The target is a bacterial coenzyme Q-binding protein COQ10 START domain-containing protein.

Target sequence: MVDQEGRTENSIVILVDVDRVFQWTNQLEIWPQLFTEYQSVEILERKENEFLFRLTMFPEEDKPAKSWVSKRWIDPVAKSARAERIDPLYPFAYMKIQWTYERLPQDIGTVMTWIQQFKVAPKCPWSQAEMESYLNCNTRIQMKAVKQAIEKMAERVCV

Starting minibinder sequence: MRRETKRALVEFLRERLGSSGRRLVNVLEDALDDDDEDLFERLARALAKEFPDLGFSQFFAQE

This is the structural model for those sequences.
């Protein structure tokens, strides 16, 4: 059976203006406060619109914390970002990520969309479908956490 | 608005907005599935104002 590229697409509404949502969600230093799964983010290289960085998750029972290096490119004009997992790639043969941000009608907020395109590694015991299911479930949880964090941040600024 | 009316609105918009409105319809549907009445209402009213020619008023008058 030929493995096809897996693709997920998930969207969420954040009731905060698109400029602040884009700005705050691309401040990698605060990702441990936005997501519930990242223990730390270490920026390894920074250019104007490019980041090389290390993500470290909270450890699972009796296992070392998962950690990997990714590269991220942002486009402030288009209000988009893309990223690629660099090393280690496992459990993927590749993992490519795109984030887009759209202003809602009547400027009531932002639709933030996360797209993942990937293939599981040859040695990974999970199928493409199993990985898609996991990624969709986990992504929805993390997007809700990010939404809640961003909306709470906006309340503090706009009393 | 009753839940069945909200579902009907989601399907109405899915048909009328086509592929270009897919993302908006999906987030409206997610608000319904999450039972988030405030978000659903905000989205629905914003869409009604943005697309007045689609006849959204019929869904708000069914209450």
């Amino acid at each position: 059976m030929v493995d096809q590229e897996g693709r997920t697409e998930n969207s969420i509404v954040i009731l905060v203006d698109v400029d602040r949502v884009f700005q705050w969600t691309n401040q990698l230093e605060i990702w441990p406060q936005l997501f519930t799964e990242y223990q730390s983010v270490e920026i390894l290289e920074r250019k104007e619109n490019e980041f090389l960085f290390r993500l470290t998750m909270f450890p699972e029972e009796d296992k070392p914390a998962k950690s990997w290096v990714s590269k991220r490119w942002i486009d402030p004009v288009a209000k988009s970002a893309r990223a690629e997992r660099i090393d280690p790639l496992y459990p993927f043969a590749y993992m490519k990520i795109q984030w887009t941000y759209e202003r809602l009608p009547q400027d009531i907020g932002t639709v933030m969309t996360w797209i993942q395109q990937f293939k599981v590694a040859p040695k990974c015991p999970w199928s493409q479908a199993e990985m898609e299911s996991y990624l969709n479930c986990n992504t929805r949880i993390q997007m809700k956490a990010v939404k809640q964090a961003i909306e709470k941040m906006a309340e503090r600024v706009c009393v | 608005m009753r839940r069945e009316t909200k579902r009907a609105l989601v399907e109405f918009l899915r048909e009328r907005l086509g592929s270009s409105g897919r993302r908006l319809v999906n987030v409206l549907e997610d608000a319904l599935d999450d039972d988030d009445e405030d978000l659903f209402e905000r989205l629905a009213r914003a869409l009604a104002k943005e697309f007045p020619d689609l006849g959204f008023s019929q869904f708000f008058a069914q209450e």

All structures and outcomes here are computed predictions, untested by experiment.

## Candidate 1

Q: Binder Leu24 rests on target Pro105, Arg42 grazes target Leu15 and Ile108, and Lys49 lies against target Gln106. What do Leu24Met, Arg42Lys and Lys49Ala do?

A: Predicted binding is improved, making this the incumbent. Met24 reaches target Leu104 as well as Pro105, while Lys42 and Ala49 keep the old contacts. Flexible methionine may fit this loop better, though its effect is not isolated.

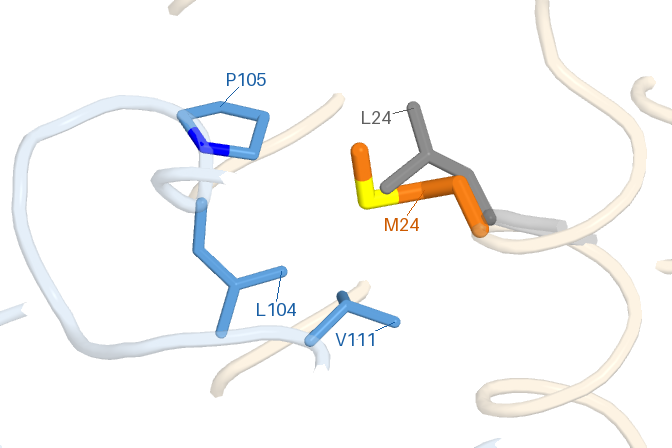
Leu24Met beside target Leu104, Pro105 and Val111, with the old side chain gray, the new orange and the target blue. Throughout, dashed lines are the polar contacts of just the one model drawn; only those that persist from model to model count as bonds in the text.

## Candidate 2

Q: In the binder's third helix, Leu43 sits against target Val13 and Leu104, and Leu47 brushes target Pro105. What follows from Leu43Ile and Leu47Phe?

A: The modelled interface improves, and both changes are kept. Ile43 makes only light contact, but Phe47 settles onto Pro105, and binder Glu50 gains a hydrogen bond to the target's Gln106 backbone. Aromatic rings pair well with proline, which may outweigh the packing lost at binder positions 43 and 24.

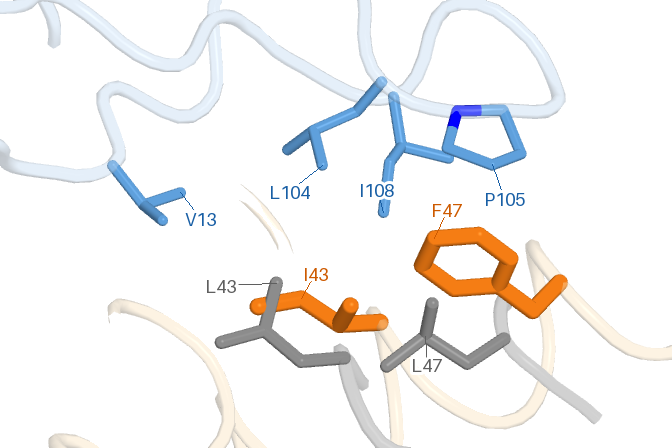
Leu43Ile and Leu47Phe with target Val13, Leu104, Pro105 and Ile108.

## Candidate 3

Q: Binder Met24 now only skims target Glu102, Arg103 and Val111, while Phe12 and Leu32 make no lasting target contact. How do Phe12Ala, Met24Gln and Leu32Phe fare?

A: Predicted binding is essentially unchanged, so the incumbent stays. Gln24 hydrogen-bonds to the target's Arg103 backbone and lies against Leu104; the other two remain off the interface. Either the bond adds little or the accompanying changes offset it.

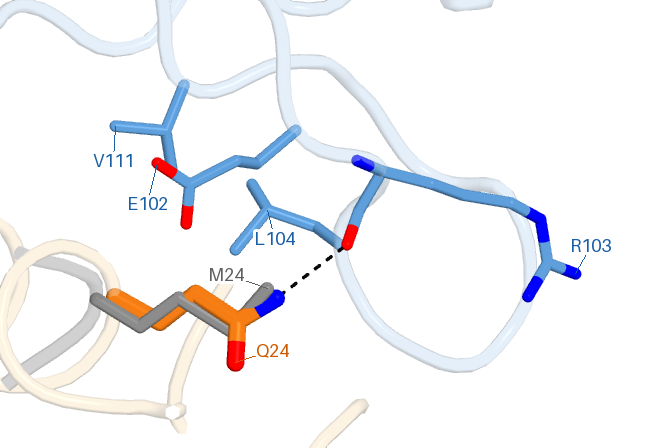
Met24Gln with target Glu102, Arg103, Leu104 and Val111.

## Candidate 4

Q: Binder Leu39 covers target Val13 and Leu15, Ala46 nestles against target Pro105, Gln106 and Ile108, and Phe47 meets Pro105. What about Leu39Glu, Ala46Arg and Phe47Arg?

A: They are strongly disfavored by the calculation, which finds no reliable binding position. Placing charges on this largely nonpolar surface probably strips them of water with little compensation.

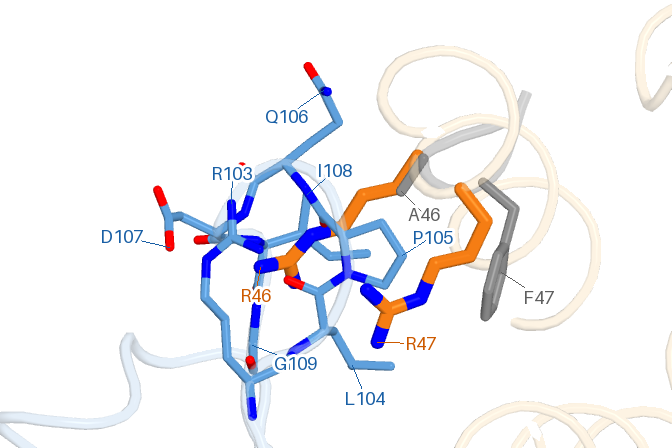
Ala46Arg and Phe47Arg, overlaid on the incumbent's pose beside target Arg103 through Gly109.

## Candidate 5

Q: Binder Glu50 lies along target Pro105 and Gln106, hydrogen-bonding to the latter's side chain and backbone. Leu39 touches target Val13 and Leu15. What happens with Leu39Tyr and Glu50Ile?

A: Predicted affinity decreases sharply, and the binder's placement becomes uncertain. Isoleucine cannot make glutamate's hydrogen bonds, and tyrosine may be too bulky at 39; either could be responsible.

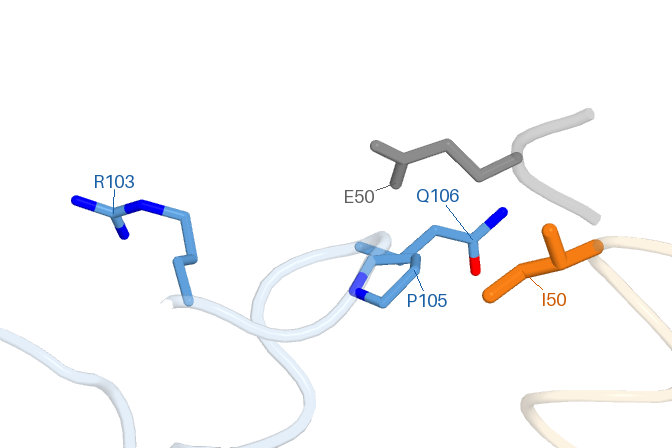
Glu50Ile with target Arg103, Pro105 and Gln106.

## Candidate 6

Q: Binder Arg22 forms a salt bridge with target Glu9, close to target Arg7. Glu50 bonds to target Gln106, and Phe51 grazes target Pro105. Where do Arg22His, Glu50Met and Phe51Thr lead?

A: The modelled interface deteriorates greatly. His22 scarcely reaches Glu9, Met50 rests on Pro105 without the Gln106 bonds, and Thr51 loses steady contact. The missing polar interactions are the likely cause.

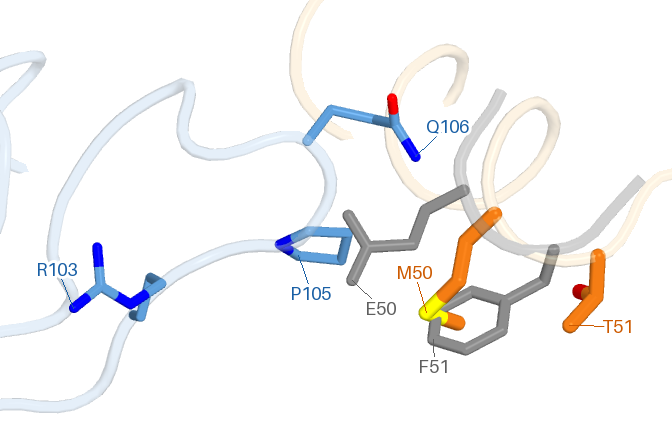
Glu50Met and Phe51Thr with target Arg103, Pro105 and Gln106.

## Candidate 7

Q: In the binder's second helix, Gly21 has no stable target contact, and Met24 skims target Glu102, Arg103 and Val111. What do Gly21Met and Met24Gln bring?

A: Predicted affinity increases, and this becomes the incumbent. Met21 lies on target Pro105, while Gln24 again bonds to the Arg103 backbone and meets target Leu104. Binder Ile43 also closes onto Leu104, though Arg22 loses its salt bridge. Since Gln24 brought no net gain in candidate 3, Met21 plausibly contributes, but the differing companion changes leave this open.

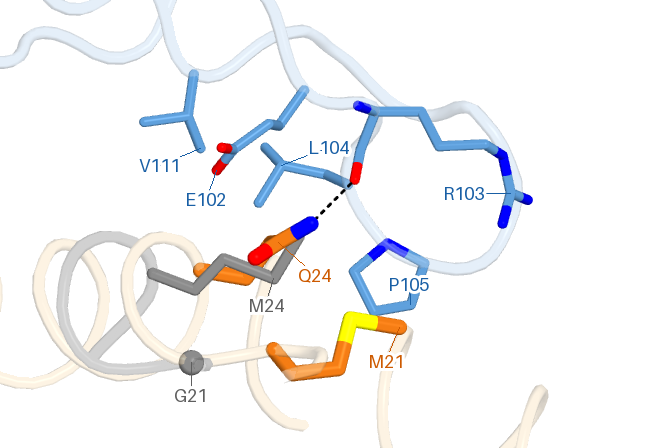
Gly21Met and Met24Gln with target Glu102 through Pro105 and Val111.

## Candidate 8

Q: Binder Arg23 forms salt bridges with target Glu9 and Glu102 and hydrogen-bonds to Thr100. Ala46 fits against target Pro105, Gln106 and Ile108. How do Arg23Gln and Ala46Leu compare?

A: Predicted binding is greatly reduced, with no dependable pose. Glutamine lacks the charge that complements those acidic strands, and leucine may crowd the loop.

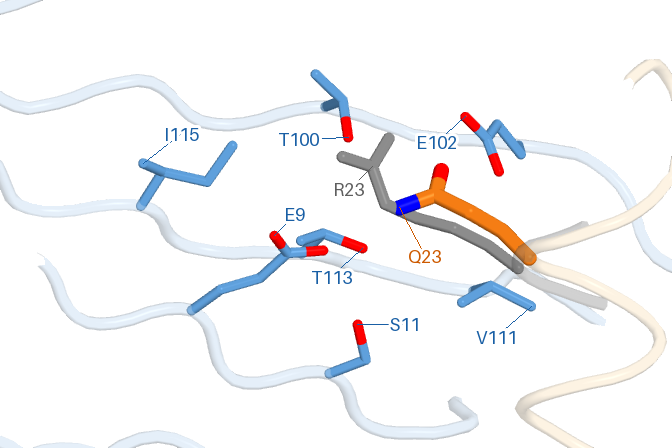
Arg23Gln, overlaid on the incumbent's pose near target Glu9, Thr100, Glu102 and Thr113.

## Candidate 9

Q: Binder Leu39 contacts target Val13 and Leu15, and Ala46 the target's Pro105 loop. What comes of Leu39Trp and Ala46Val?

A: The pair is computed to be highly unfavorable, and no convincing complex forms. Both positions stay hydrophobic but grow, suggesting that at least one has little room to spare.

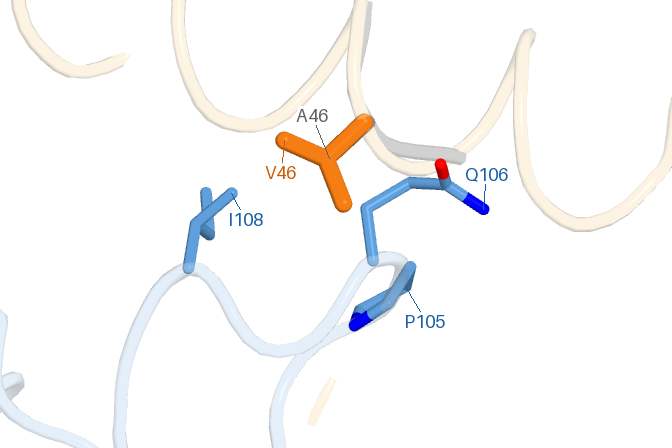
Ala46Val, overlaid on the incumbent's pose beside target Pro105, Gln106 and Ile108.

## Candidate 10

Q: Binder Gln24 bonds to the target's Arg103 backbone, while Glu50 now forms a salt bridge with Arg103 besides bonding to target Gln106. What do Gln24Ala and Glu50Leu do?

A: Predicted affinity decreases steeply, leaving the pose unresolved. Neither new side chain can hydrogen-bond, so the binder probably loses its polar hold on this stretch.

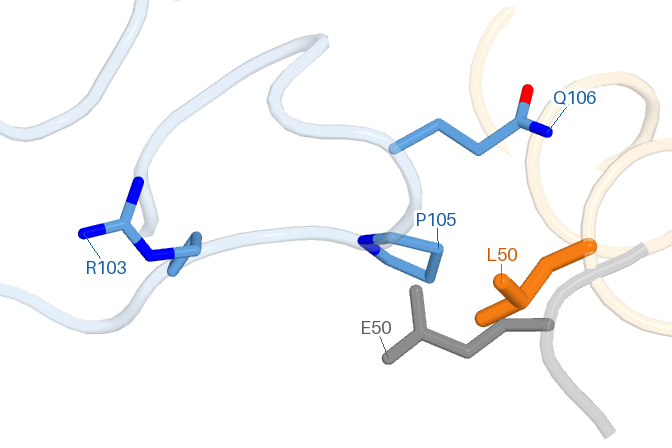
Glu50Leu with target Arg103, Pro105 and Gln106.

## Candidate 11

Q: Binder Arg23 pairs with target Glu9 and Glu102, Val27 sits on target Val13 and Val111, and Phe47 on target Pro105. What about Arg23Leu, Val27Met and Phe47Tyr?

A: The modelled interface deteriorates markedly. Leu23 touches only Val111, Met27 adds target Ser11 and Ile12, and Tyr47 stays on Pro105. The extra packing apparently cannot replace arginine's salt bridges.

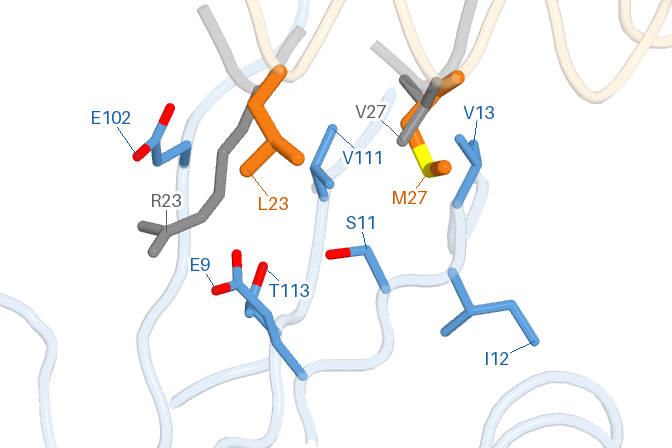
Arg23Leu and Val27Met near target Glu9, Ser11, Ile12, Val13, Glu102 and Val111.

## Candidate 12

Q: Binder Glu4, in the first helix, and Ser19 and Val25, in the second, make no persistent target contact. What follows from Glu4Gly, Ser19Gly and Val25Ile?

A: Predicted binding is about the same, and the incumbent stands. The replacements do not engage the target either, which probably explains the tolerance.

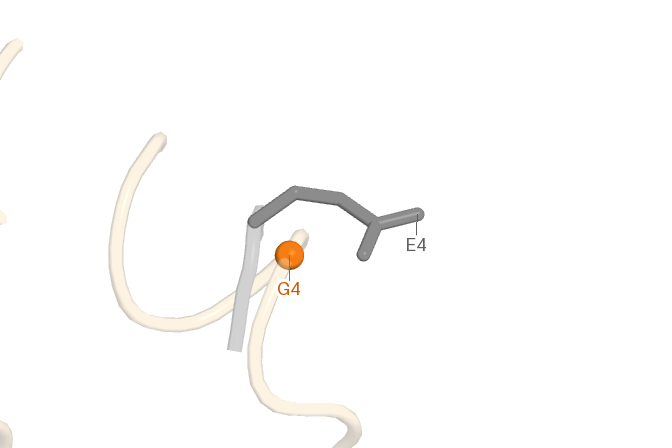
Glu4Gly, with no target residue near enough to draw.

## Candidate 13

Q: Binder Gln24 engages the target's Arg103 backbone and Leu104, whereas Phe60 lies in a loop off the interface. How do Gln24Val and Phe60Leu fare?

A: They are disfavored by the calculation. Val24 only brushes target Glu102 through Pro105 and Val111, and Leu60 stays unengaged. The lost hydrogen bond is the likeliest reason, though Leu60 could affect the fold.

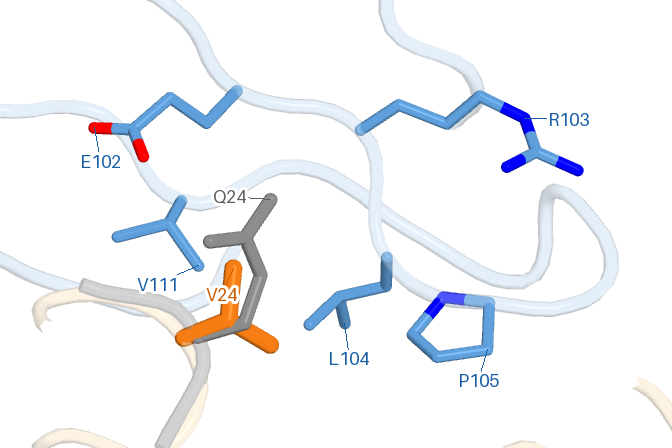
Gln24Val with target Glu102 through Pro105 and Val111.

## Candidate 14

Q: Binder Arg23 links target Glu9, Thr100, Glu102 and Thr113, and Phe47 covers target Pro105. What happens with Arg23Lys and Phe47Ile?

A: Predicted binding is reduced. Lys23 keeps Thr100 and Glu102 but loses Glu9 and Thr113; Ile47 still meets Pro105. Arginine's broad charged head seems better able to span both glutamates, although losing the aromatic ring may also matter.

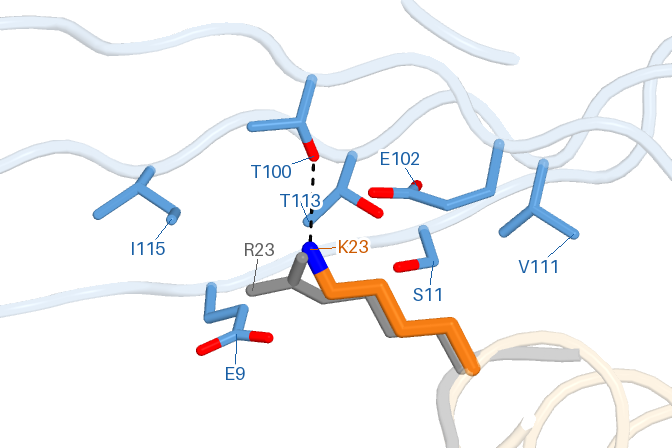
Arg23Lys near target Glu9, Thr100, Glu102 and Thr113.

## Candidate 15

Q: Binder Gln24 and Ile43 both touch target Leu104, and Gln24 bonds to the target's Arg103 backbone. Where do Gln24Ser and Ile43Met lead?

A: Predicted affinity decreases. Ser24 meets target Pro105 but lacks the bond, while Met43 adds target Ile108. Binder Arg23 loses target Thr113, and binder Val27 loses target Val111. Serine is probably too short to reach the backbone.

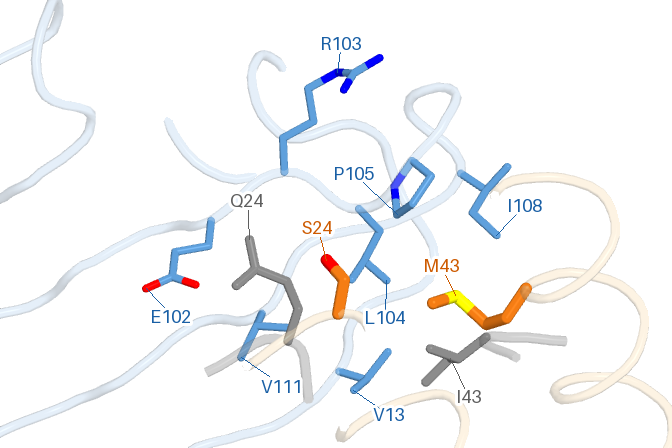
Gln24Ser and Ile43Met near target Arg103, Leu104, Pro105 and Ile108.

## Candidate 16

Q: Binder Arg23 pairs with target Glu9 and Glu102, and Glu50 with target Arg103 and Gln106. What do Arg23Phe and Glu50Arg do?

A: They are computed to be very unfavorable, and the binder finds no trustworthy position. Phenylalanine cannot form salt bridges, and Arg50 would likely repel Arg103.

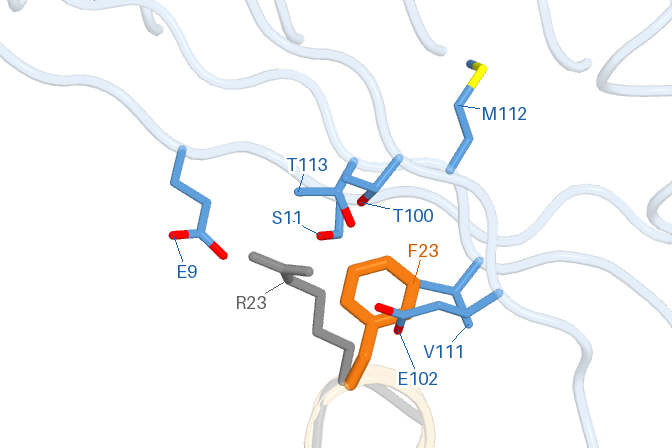
Arg23Phe, overlaid on the incumbent's pose near target Glu9, Thr100, Glu102 and Thr113.

## What this target wants

The best design is candidate 7, with predicted binding far above the start. It carries Gly21Met, Leu24Gln, Arg42Lys, Leu43Ile, Leu47Phe and Lys49Ala.

Final sequence: MRRETKRALVEFLRERLGSSMRRQVNVLEDALDDDDEDLFEKIARAFAAEFPDLGFSQFFAQE

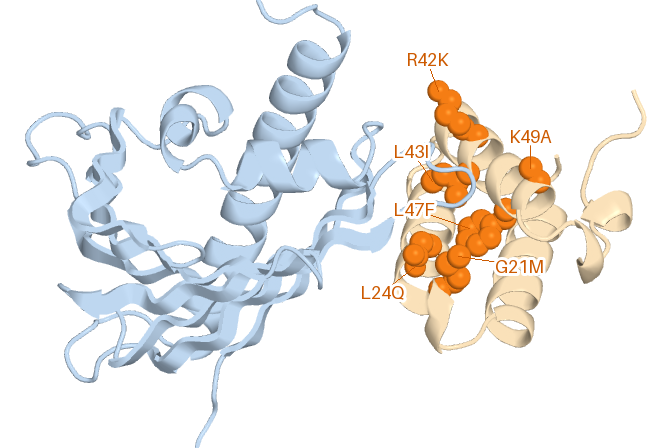
The final complex, with the target pale blue, the binder pale orange and side chains that differ from the start as orange spheres.

The predictions favor polar anchors on the binder: Arg23 spanning target Glu9 and Glu102, Gln24 reaching the target's Arg103 backbone, and Glu50 holding target Arg103 and Gln106.

They also favor close nonpolar fits: binder Met21 and Phe47 on target Pro105, Ile43 on target Leu104, Val27 and Leu39 around target Val13, and small Ala46 and Ala49 against the target's Gln106 loop.

They disfavor candidates that replace the anchors, enlarge positions 39 and 46, or put charge on the nonpolar patch. Because the changes always come in groups, each single-position preference remains an inference.